# Editing a nanobody against a YolD-like protein

The target is a YolD-like family protein from Brevibacillus.

Target sequence: MNADEGLAERPVVDEIDYDENCFRIYDATQYDYAISVTWFREISAGRGVFETAWGSVKQIDADERRFLLVSDCDSVWIQIEDVVRVTKSYTG

Starting nanobody, numbered sequentially along the chain: EVQLVESGGGLVQAGGSLGLSCSASGLTFSIILMGWYRQAPGKQREFVARIFRSGSTDYADTVKGRFTISRDNAKNTVYLQMNSLKPEDTAVYYCSSFLDFAGVYWGQGTLVTVSS

Predicted starting complex, target first:
């Protein structure tokens, strides 16, 4: 097994996608619906893995630029700069 | 420090038109999007329209084809052109601004009354 085989480079998220991600996180706090978030978790200098979790956004920490994603069993703080994609659980 | 000031509200007859504006002032982070919400008496605040700094727009189904949102990035101002107004459009219209994950800001609201 190659130890580095699962590691990826930190992705580049363009401004349009970044703005959409930020909006979707904000919107989820306003209307209390679940979202699916994929983010990059750095393991080694600029390289890492992608994580995906589903949940509700329960807290935004503007000073640390992170939000708390909460599911039935877990919660995780995610840095906004690490977010790659946000998708809705509902289509309204 | 960040302030949003709406203007342009008033009384208008059904079928008429009205333009709203909202100017942002104060030291700002990047304004990712600006938008309009409205709240009729006895109802929950509802989304009307939003515009991203890229120029991309979204509208509520109830206003599509009748309302147009635009922005002037140089003036940090958003506009809402409302055409073919109906009595159901009567509400207090609130401007909102989302700054680069630093916070959401709201104006004080401007009343739009559409008489039949």
């Amino acid at each position: 097994m190659n130890a580095d085989e699962g590691l990826a480079e930190r992705p580049v998220v363009d401004e349009i996608d970044y703005d959409e991600n930020c909006f979707r996180i904000y919107d989820a706090t306003q209307y209390d619906y679940a979202i699916s978030v994929t983010w990059f978790r750095e393991i080694s200098a600029g390289r890492g893995v992608f994580e995906t979790a589903w949940g509700s956004v329960k807290q935004i920490d503007a000073d640390e630029r992170r939000f708390l994603l909460v599911s039935d069993c877990d919660s995780v703080w995610i840095q906004i700069e690490d977010v790659v994609r946000v998708t809705k659980s509902y289509t309204g | 420090e960040v302030q949003l000031v709406e203007s342009g509200g008033g009384l208008v007859q059904a079928g008429g038109s009205l333009g709203l504006s909202c100017s942002a002032s104060g030291l700002t982070f990047s304004i990712i999007l600006m938008g309009w919400y409205r709240q009729a008496p006895g109802k929950q605040r509802e989304f009307v329209a939003r515009i991203f700094r890229s120029g991309s727009t979204d509208y509520a189904d109830t206003v599509k084809g009748r309302f147009t949102i635009s922005r002037d990035n140089a003036k940090n101002t958003v506009y809402l052109q409302m055409n073919s107004l109906k009595p159901e459009d009567t509400a207090v219209y609130y401007c909102s601004s989302f700054l680069d994950f630093a916070g959401v800001y709201w104006g004080q609201g401007t009343l739009v009354t559409v008489s039949s």

Every structure and binding effect described here is computed, not measured.

## 1. Mutant F52L/F101Q

Does F52L/F101Q leave binding intact?

Prediction: Yes, essentially untouched. In CDR2, L52 keeps the contact with target D19 but trades target F23 for E20. In CDR3, F101 rests against target I60, R65, R66, F67 and I80, whereas the polar Q101 reaches only R65. Binder R53 also loses its packing against target D19. New contacts from framework Y37 to target Y26, D27 and Q30 may compensate. The starting nanobody remains the best design so far.

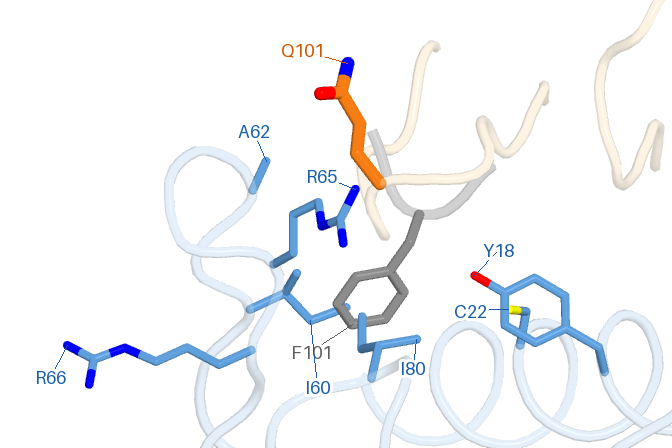
F101Q near target I60, R65 and I80, with the old side chain gray, the new one orange and target residues blue. These views use one predicted model apiece and draw its polar contacts as dashes; only those that persist from model to model count as bonds in the text.

## 2. Mutant F52Y/D100N

Does F52Y/D100N impair binding to the target?

Prediction: Yes, binding is impaired. D100 in CDR3 forms a salt bridge with target R65 and a hydrogen bond with target Y18. Asparagine removes its charge, while Y52 adds a hydroxyl to a ring lying against target D19 and F23. Either could hurt, but the mutant cannot be placed reliably on the target.

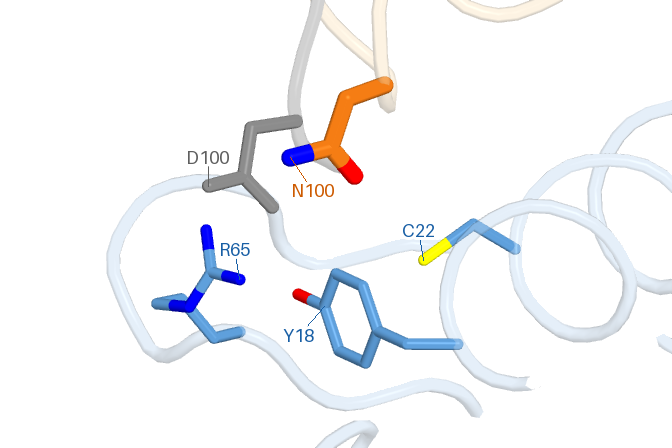
D100N beside target Y18, C22 and R65.

## 3. Mutant I32Y/F101M

Would I32Y/F101M disrupt binding?

Prediction: Yes, severely. I32 in CDR1 fits against target D19 and C22, where tyrosine may be too bulky. Methionine keeps binder position 101 hydrophobic but gives up the flat ring. The modelled complex is too uncertain to separate these effects.

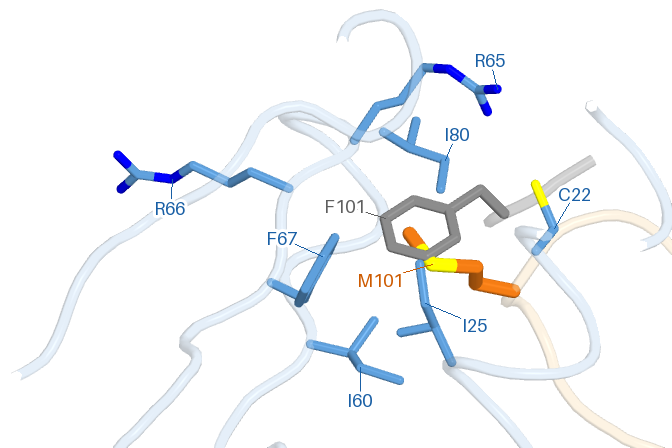
F101M among target I60, F67 and I80.

## 4. Mutant R53G/D100E

Can I order R53G/D100E without worrying about losing binding?

Prediction: No, binding likely drops. R53 in CDR2 forms salt bridges with target E15 and D19, which glycine cannot make. E100 stays negative, but its extra length may fit target Y18 and R65 less well. No dependable structure emerges to check this.

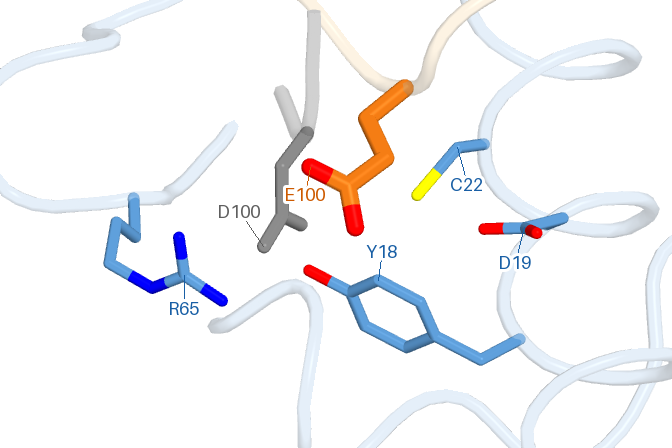
D100E with target Y18, D19 and R65.

## 5. Mutant R53Y/V104Y

Would R53Y/V104Y bind better or worse than the best design so far?

Prediction: Far worse. Y53 offers no positive charge to target E15 and D19, and Y104 puts a large ring where a compact CDR3 valine meets target Y26. Lost charge pairing and crowding are both plausible, though the mutant's position is unresolved.

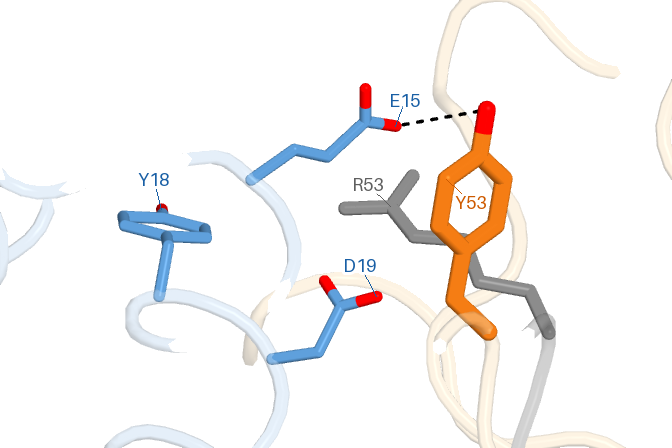
R53Y near target E15, Y18 and D19.

## 6. Mutant L33F/D100E

Does L33F/D100E leave binding intact?

Prediction: No, it impairs binding. L33 in CDR1 touches target F23, and phenylalanine enlarges that side chain. The new contacts are uncertain. A second loss involving D100E hints that target Y18 and R65 suit the shorter aspartate, but neither mutant isolates that edit.

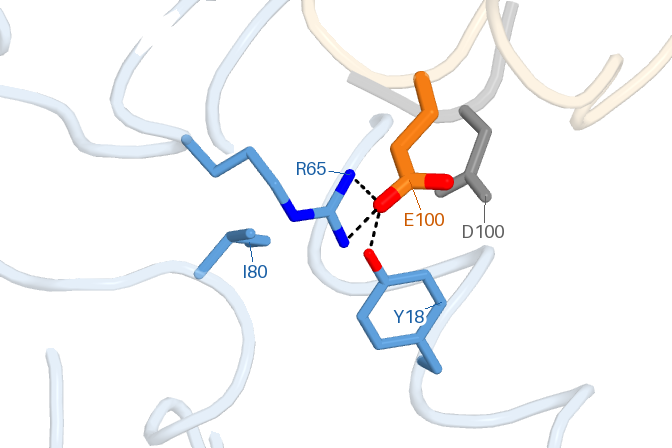
D100E alongside target Y18, R65 and I80.

## 7. Mutant R53Y/F101L

Does R53Y/F101L impair binding?

Prediction: Yes, greatly. Tyrosine again removes the charge facing target E15 and D19, and leucine offers target I60, F67 and I80 less surface than phenylalanine does. Without a trustworthy bound structure, both explanations remain inferences.

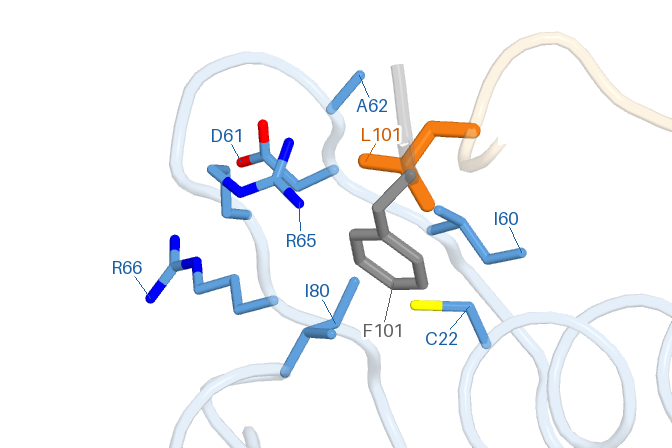
F101L near target I60, R65 and I80.

## 8. Mutant R53T/S54A

Would R53T/S54A disrupt binding to the target?

Prediction: Yes, binding is badly disrupted. Threonine is short and neutral, a poor substitute for an arginine bridging target E15 and D19. Next door, A54 drops the hydroxyl of a serine that touches target I16. How the altered CDR2 would sit is unclear.

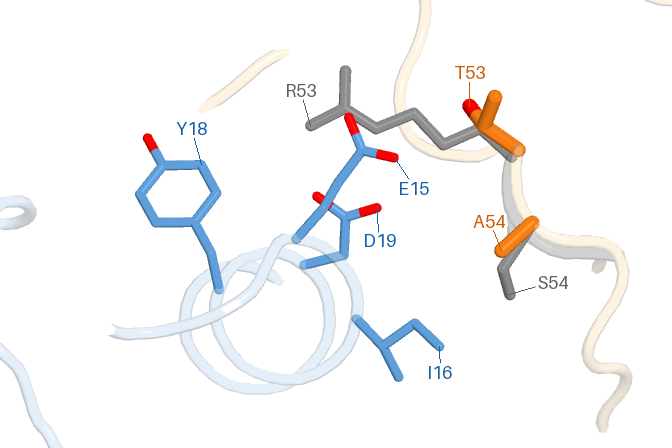
R53T/S54A laid onto the earlier design's pose, with target E15, I16 and D19.

## 9. Mutant I32F/F101H

Can I order I32F/F101H and expect to keep binding?

Prediction: No, binding likely falls sharply. F32 may crowd target D19 and C22, as suspected for tyrosine. H101 brings a more polar ring to the hydrophobic patch around target I60 and I80. No clear binding arrangement is found.

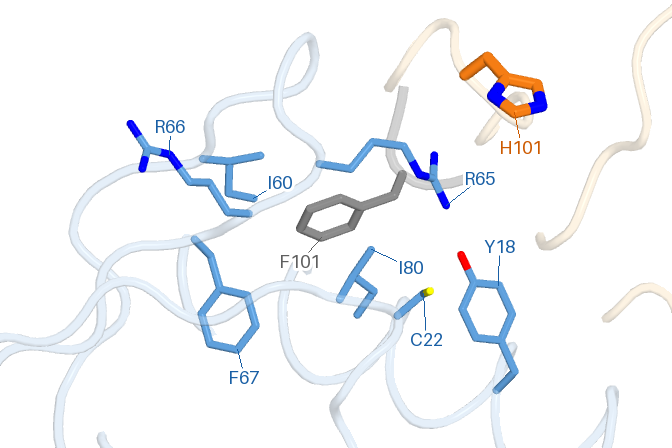
F101H overlaid on the earlier design's pose, with target I60, F67 and I80.

## 10. Mutant D100Q/F101Q

Would D100Q/F101Q bind better or worse than the best design so far?

Prediction: Much worse. CDR3 loses both the charge that pairs with target R65 and the neighboring aromatic ring. Since F101Q is tolerated alongside F52L, suspicion falls on D100Q or the combination, although the new contacts cannot be established.

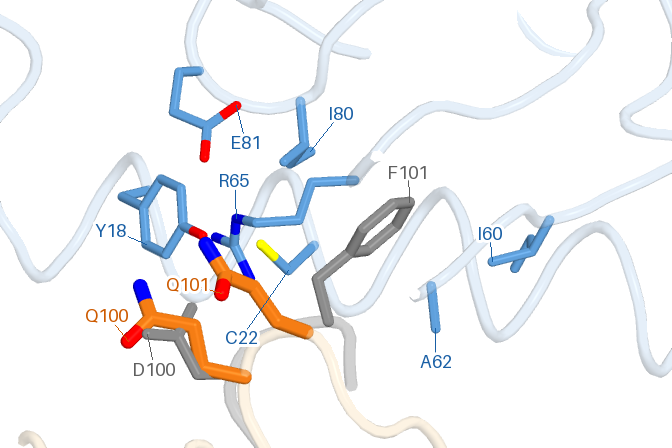
D100Q/F101Q placed on the earlier design's pose, with target Y18, I60 and R65.

## 11. Mutant R53P/F98T

Does R53P/F98T leave binding intact?

Prediction: No, it weakens binding drastically. Proline cannot form salt bridges with target E15 and D19, and it may distort CDR2. In CDR3, a small polar threonine replaces the ring against target C22 and Y26. The mutant finds no convincing fit.

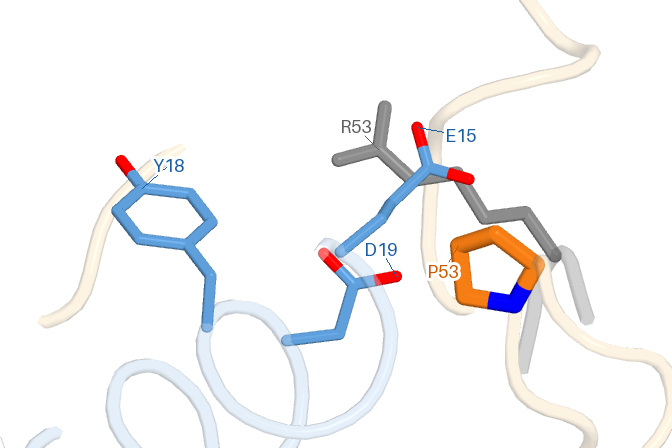
R53P superimposed on the earlier design's pose, with target E15, Y18 and D19.

## 12. Mutant F52K/V104L

Does F52K/V104L impair binding?

Prediction: Yes, binding suffers. Lysine puts a flexible, charged chain where a ring meets target F23, and leucine changes the shape presented to target Y26. Poorer packing is a reasonable guess, as the geometry is uncertain. The starting nanobody is still the best design so far.

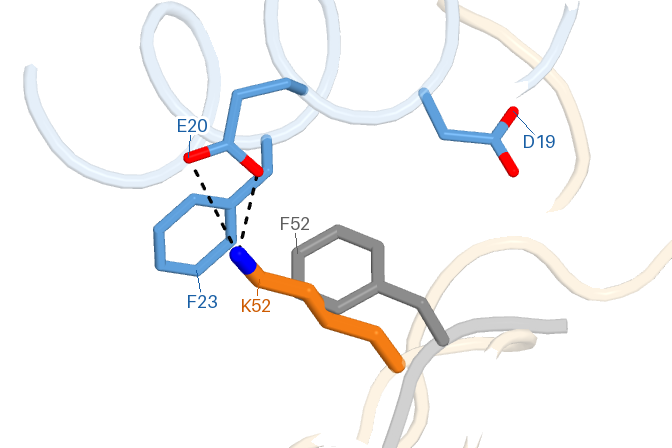
F52K beside target D19, E20 and F23.

## 13. Mutant L33W/S56R

Would L33W/S56R disrupt binding?

Prediction: No, it enhances binding. W33 keeps leucine's contact with target F23 and extends to Y26. In CDR2, S56 has no lasting partner, but R56 forms a salt bridge with target E20. Either gain could outweigh the contact that binder F52 loses with target D19. Both edits are carried forward.

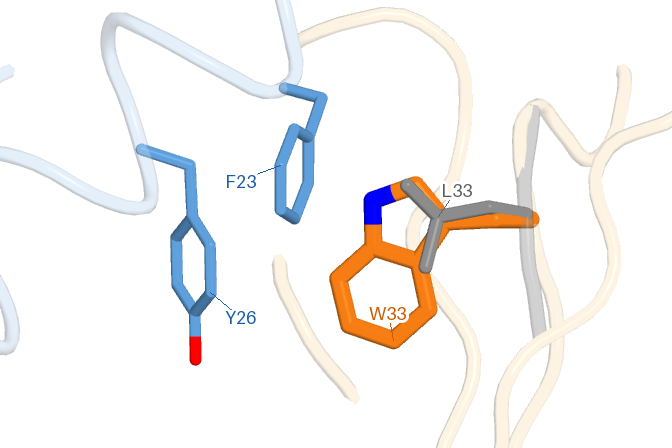
L33W with target F23 and Y26.

## 14. Mutant F29S/W33N

Can I order F29S/W33N without worrying about losing binding?

Prediction: Yes, binding should improve. N33 still touches target F23 but no longer reaches Y26. Meanwhile, binder F52 regains target D19 and binder F98 picks up target F23, perhaps because the neighbors have more room. CDR1 position 29 makes no consistent contact before or after, so any effect there is probably indirect. S29 and N33 join R56 in the best design so far.

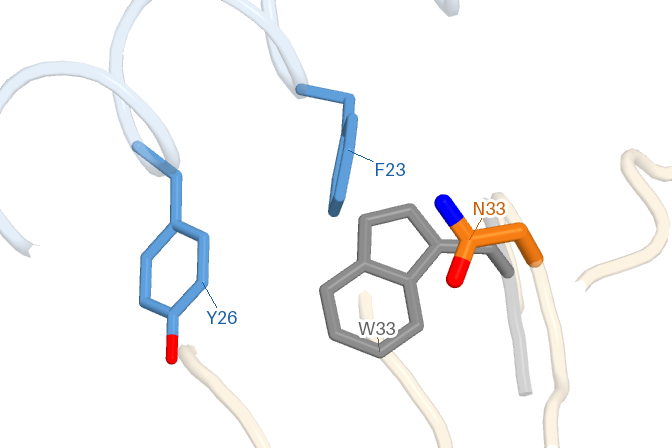
W33N with target F23 and Y26.

## 15. Mutant S54G/V104K

Would S54G/V104K bind better or worse than the best design so far?

Prediction: Far worse. G54 loses serine's contact with target I16 and may loosen CDR2. K104 still lies against target Y26, but it brings a charge to a spot that valine fills with nonpolar surface. Neither edit is kept.

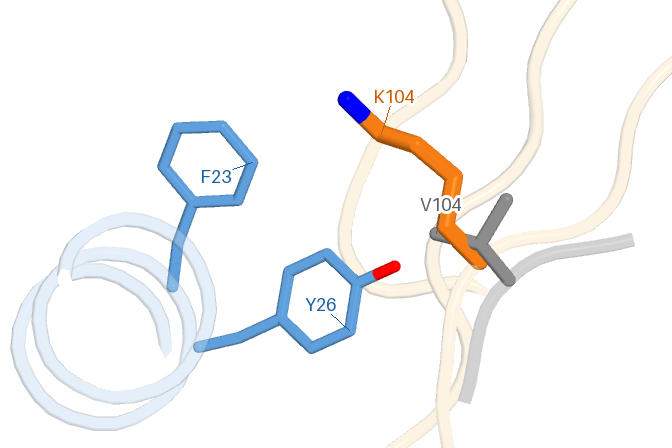
V104K near target F23 and Y26.

## 16. Mutant I32V/R53K

Does I32V/R53K leave binding intact?

Prediction: No, it impairs binding heavily. The shorter V32 keeps target D19 but loses C22. K53 preserves the salt bridges to target E15 and D19, yet no longer packs against D19. Packing also disappears between binder F52 and target D19, and between binder D100 and target Y18.

New contacts from binder F101 to target C22 and I25, and from binder A102 to target A62, apparently do not compensate. Shape seems to matter here as well as charge, and the edits are dropped.

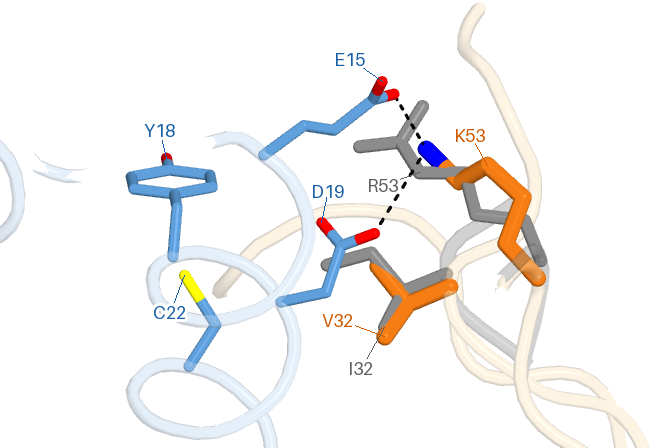
I32V/R53K beside target E15, D19 and C22.

## 17. Mutant F98L/L99V

Does F98L/L99V impair binding?

Prediction: No, it improves binding. L98 keeps target F23 while giving up C22 and Y26, and neither leucine nor valine at 99 steadily touches the target. Binder F101 gains target C22, but binder N33 loses target F23, and binder F52 loses target D19 and E20. These contacts do not readily explain the gain. Both edits enter the best design so far.

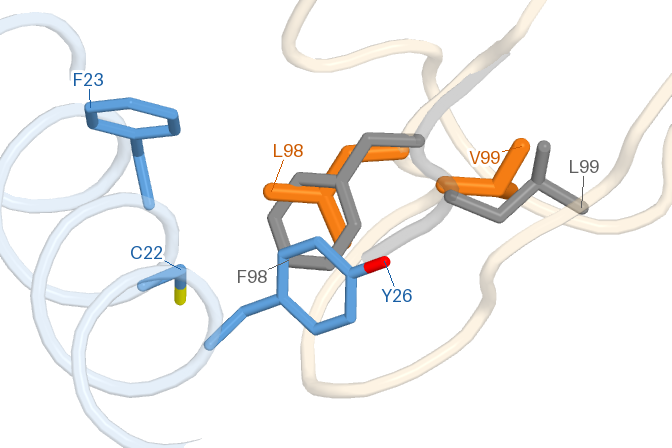
F98L/L99V with target C22, F23 and Y26.

## 18. Mutant F52R/F101W

Would F52R/F101W disrupt binding?

Prediction: Yes, severely. R52 exchanges packing against target F23 for a salt bridge with E20, already the partner of binder R56. The larger W101 gains target A62 but loses F67. Binder D100 loses its salt bridge to target R65, and binder R53 its packing against target D19. These losses may outweigh binder L98's new contacts with target C22 and Y26. The edits are not kept.

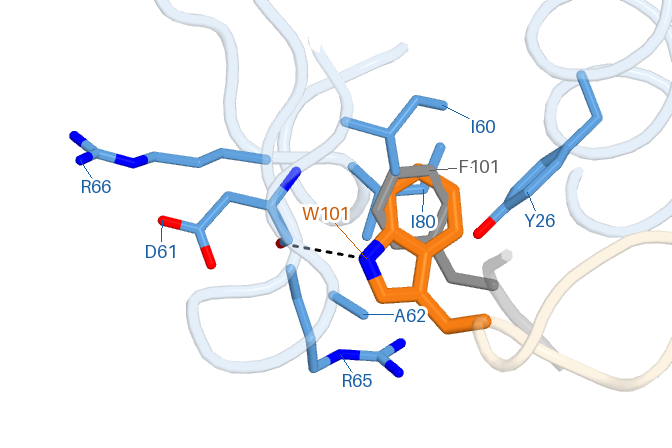
F101W among target I60, A62, R65 and I80.

## 19. Mutant L98V/D100L

Can I order L98V/D100L and expect to keep binding?

Prediction: No, binding likely drops steeply. L100 has no side-chain group to pair with target R65 or hydrogen-bond to Y18, and V98 may fall short of target F23. No reliable complex is available to confirm either idea, and both edits are set aside.

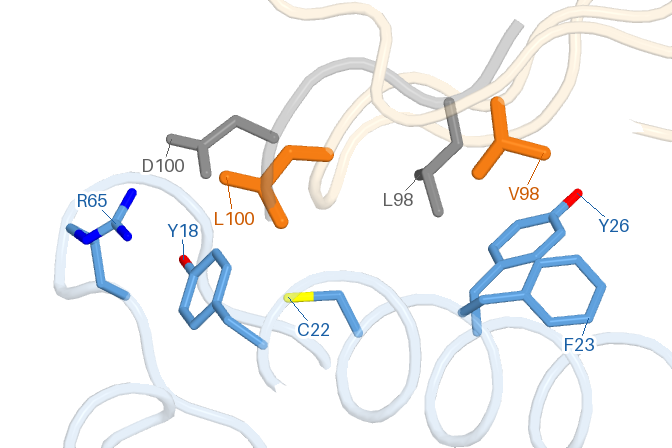
L98V/D100L near target Y18, F23 and R65.

## What this target wants from a binder

The best design overall is mutant 17, which carries F29S/L33N/S56R/F98L/L99V and is predicted to bind far better than the start.

Final sequence: EVQLVESGGGLVQAGGSLGLSCSASGLTSSIINMGWYRQAPGKQREFVARIFRSGRTDYADTVKGRFTISRDNAKNTVYLQMNSLKPEDTAVYYCSSLVDFAGVYWGQGTLVTVSS

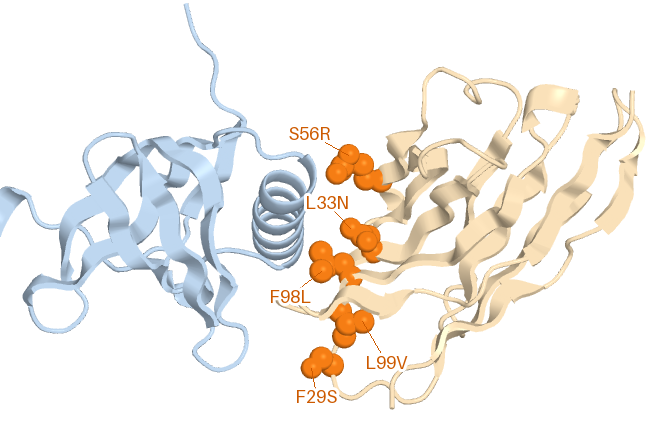
The final complex, with the target pale blue, the binder pale orange and side chains that differ from the start as orange spheres.

The predictions favor arginines facing the target's acidic helix: binder R53 for target E15 and D19, and binder R56 for target E20. They also favor aspartate at binder position 100, paired with target R65 and Y18. Every mutant replacing R53 or D100 is predicted to bind worse, even when the charge is preserved, although the paired edits leave individual blame uncertain.

Around those charges, the predictions favor closely fitted, mostly nonpolar side chains. Binder I32 meets target D19 and C22, binder R50, F52 and L98 gather around target F23, and binder V104 meets target Y26. The small binder residues S54 and A102 touch target I16 and A62, respectively. Binder F101 covers the patch around target I60, F67 and I80, though glutamine there is tolerated in one pairing. Position 33 is more permissive, with both tryptophan and asparagine appearing in improved designs.

The same predictions argue against resizing I32, trimming S54, enlarging V104 or placing a positive charge at position 52. Added charge looks most promising where, as at binder position 56, it reaches a free partner without replacing a side chain already in contact with the target.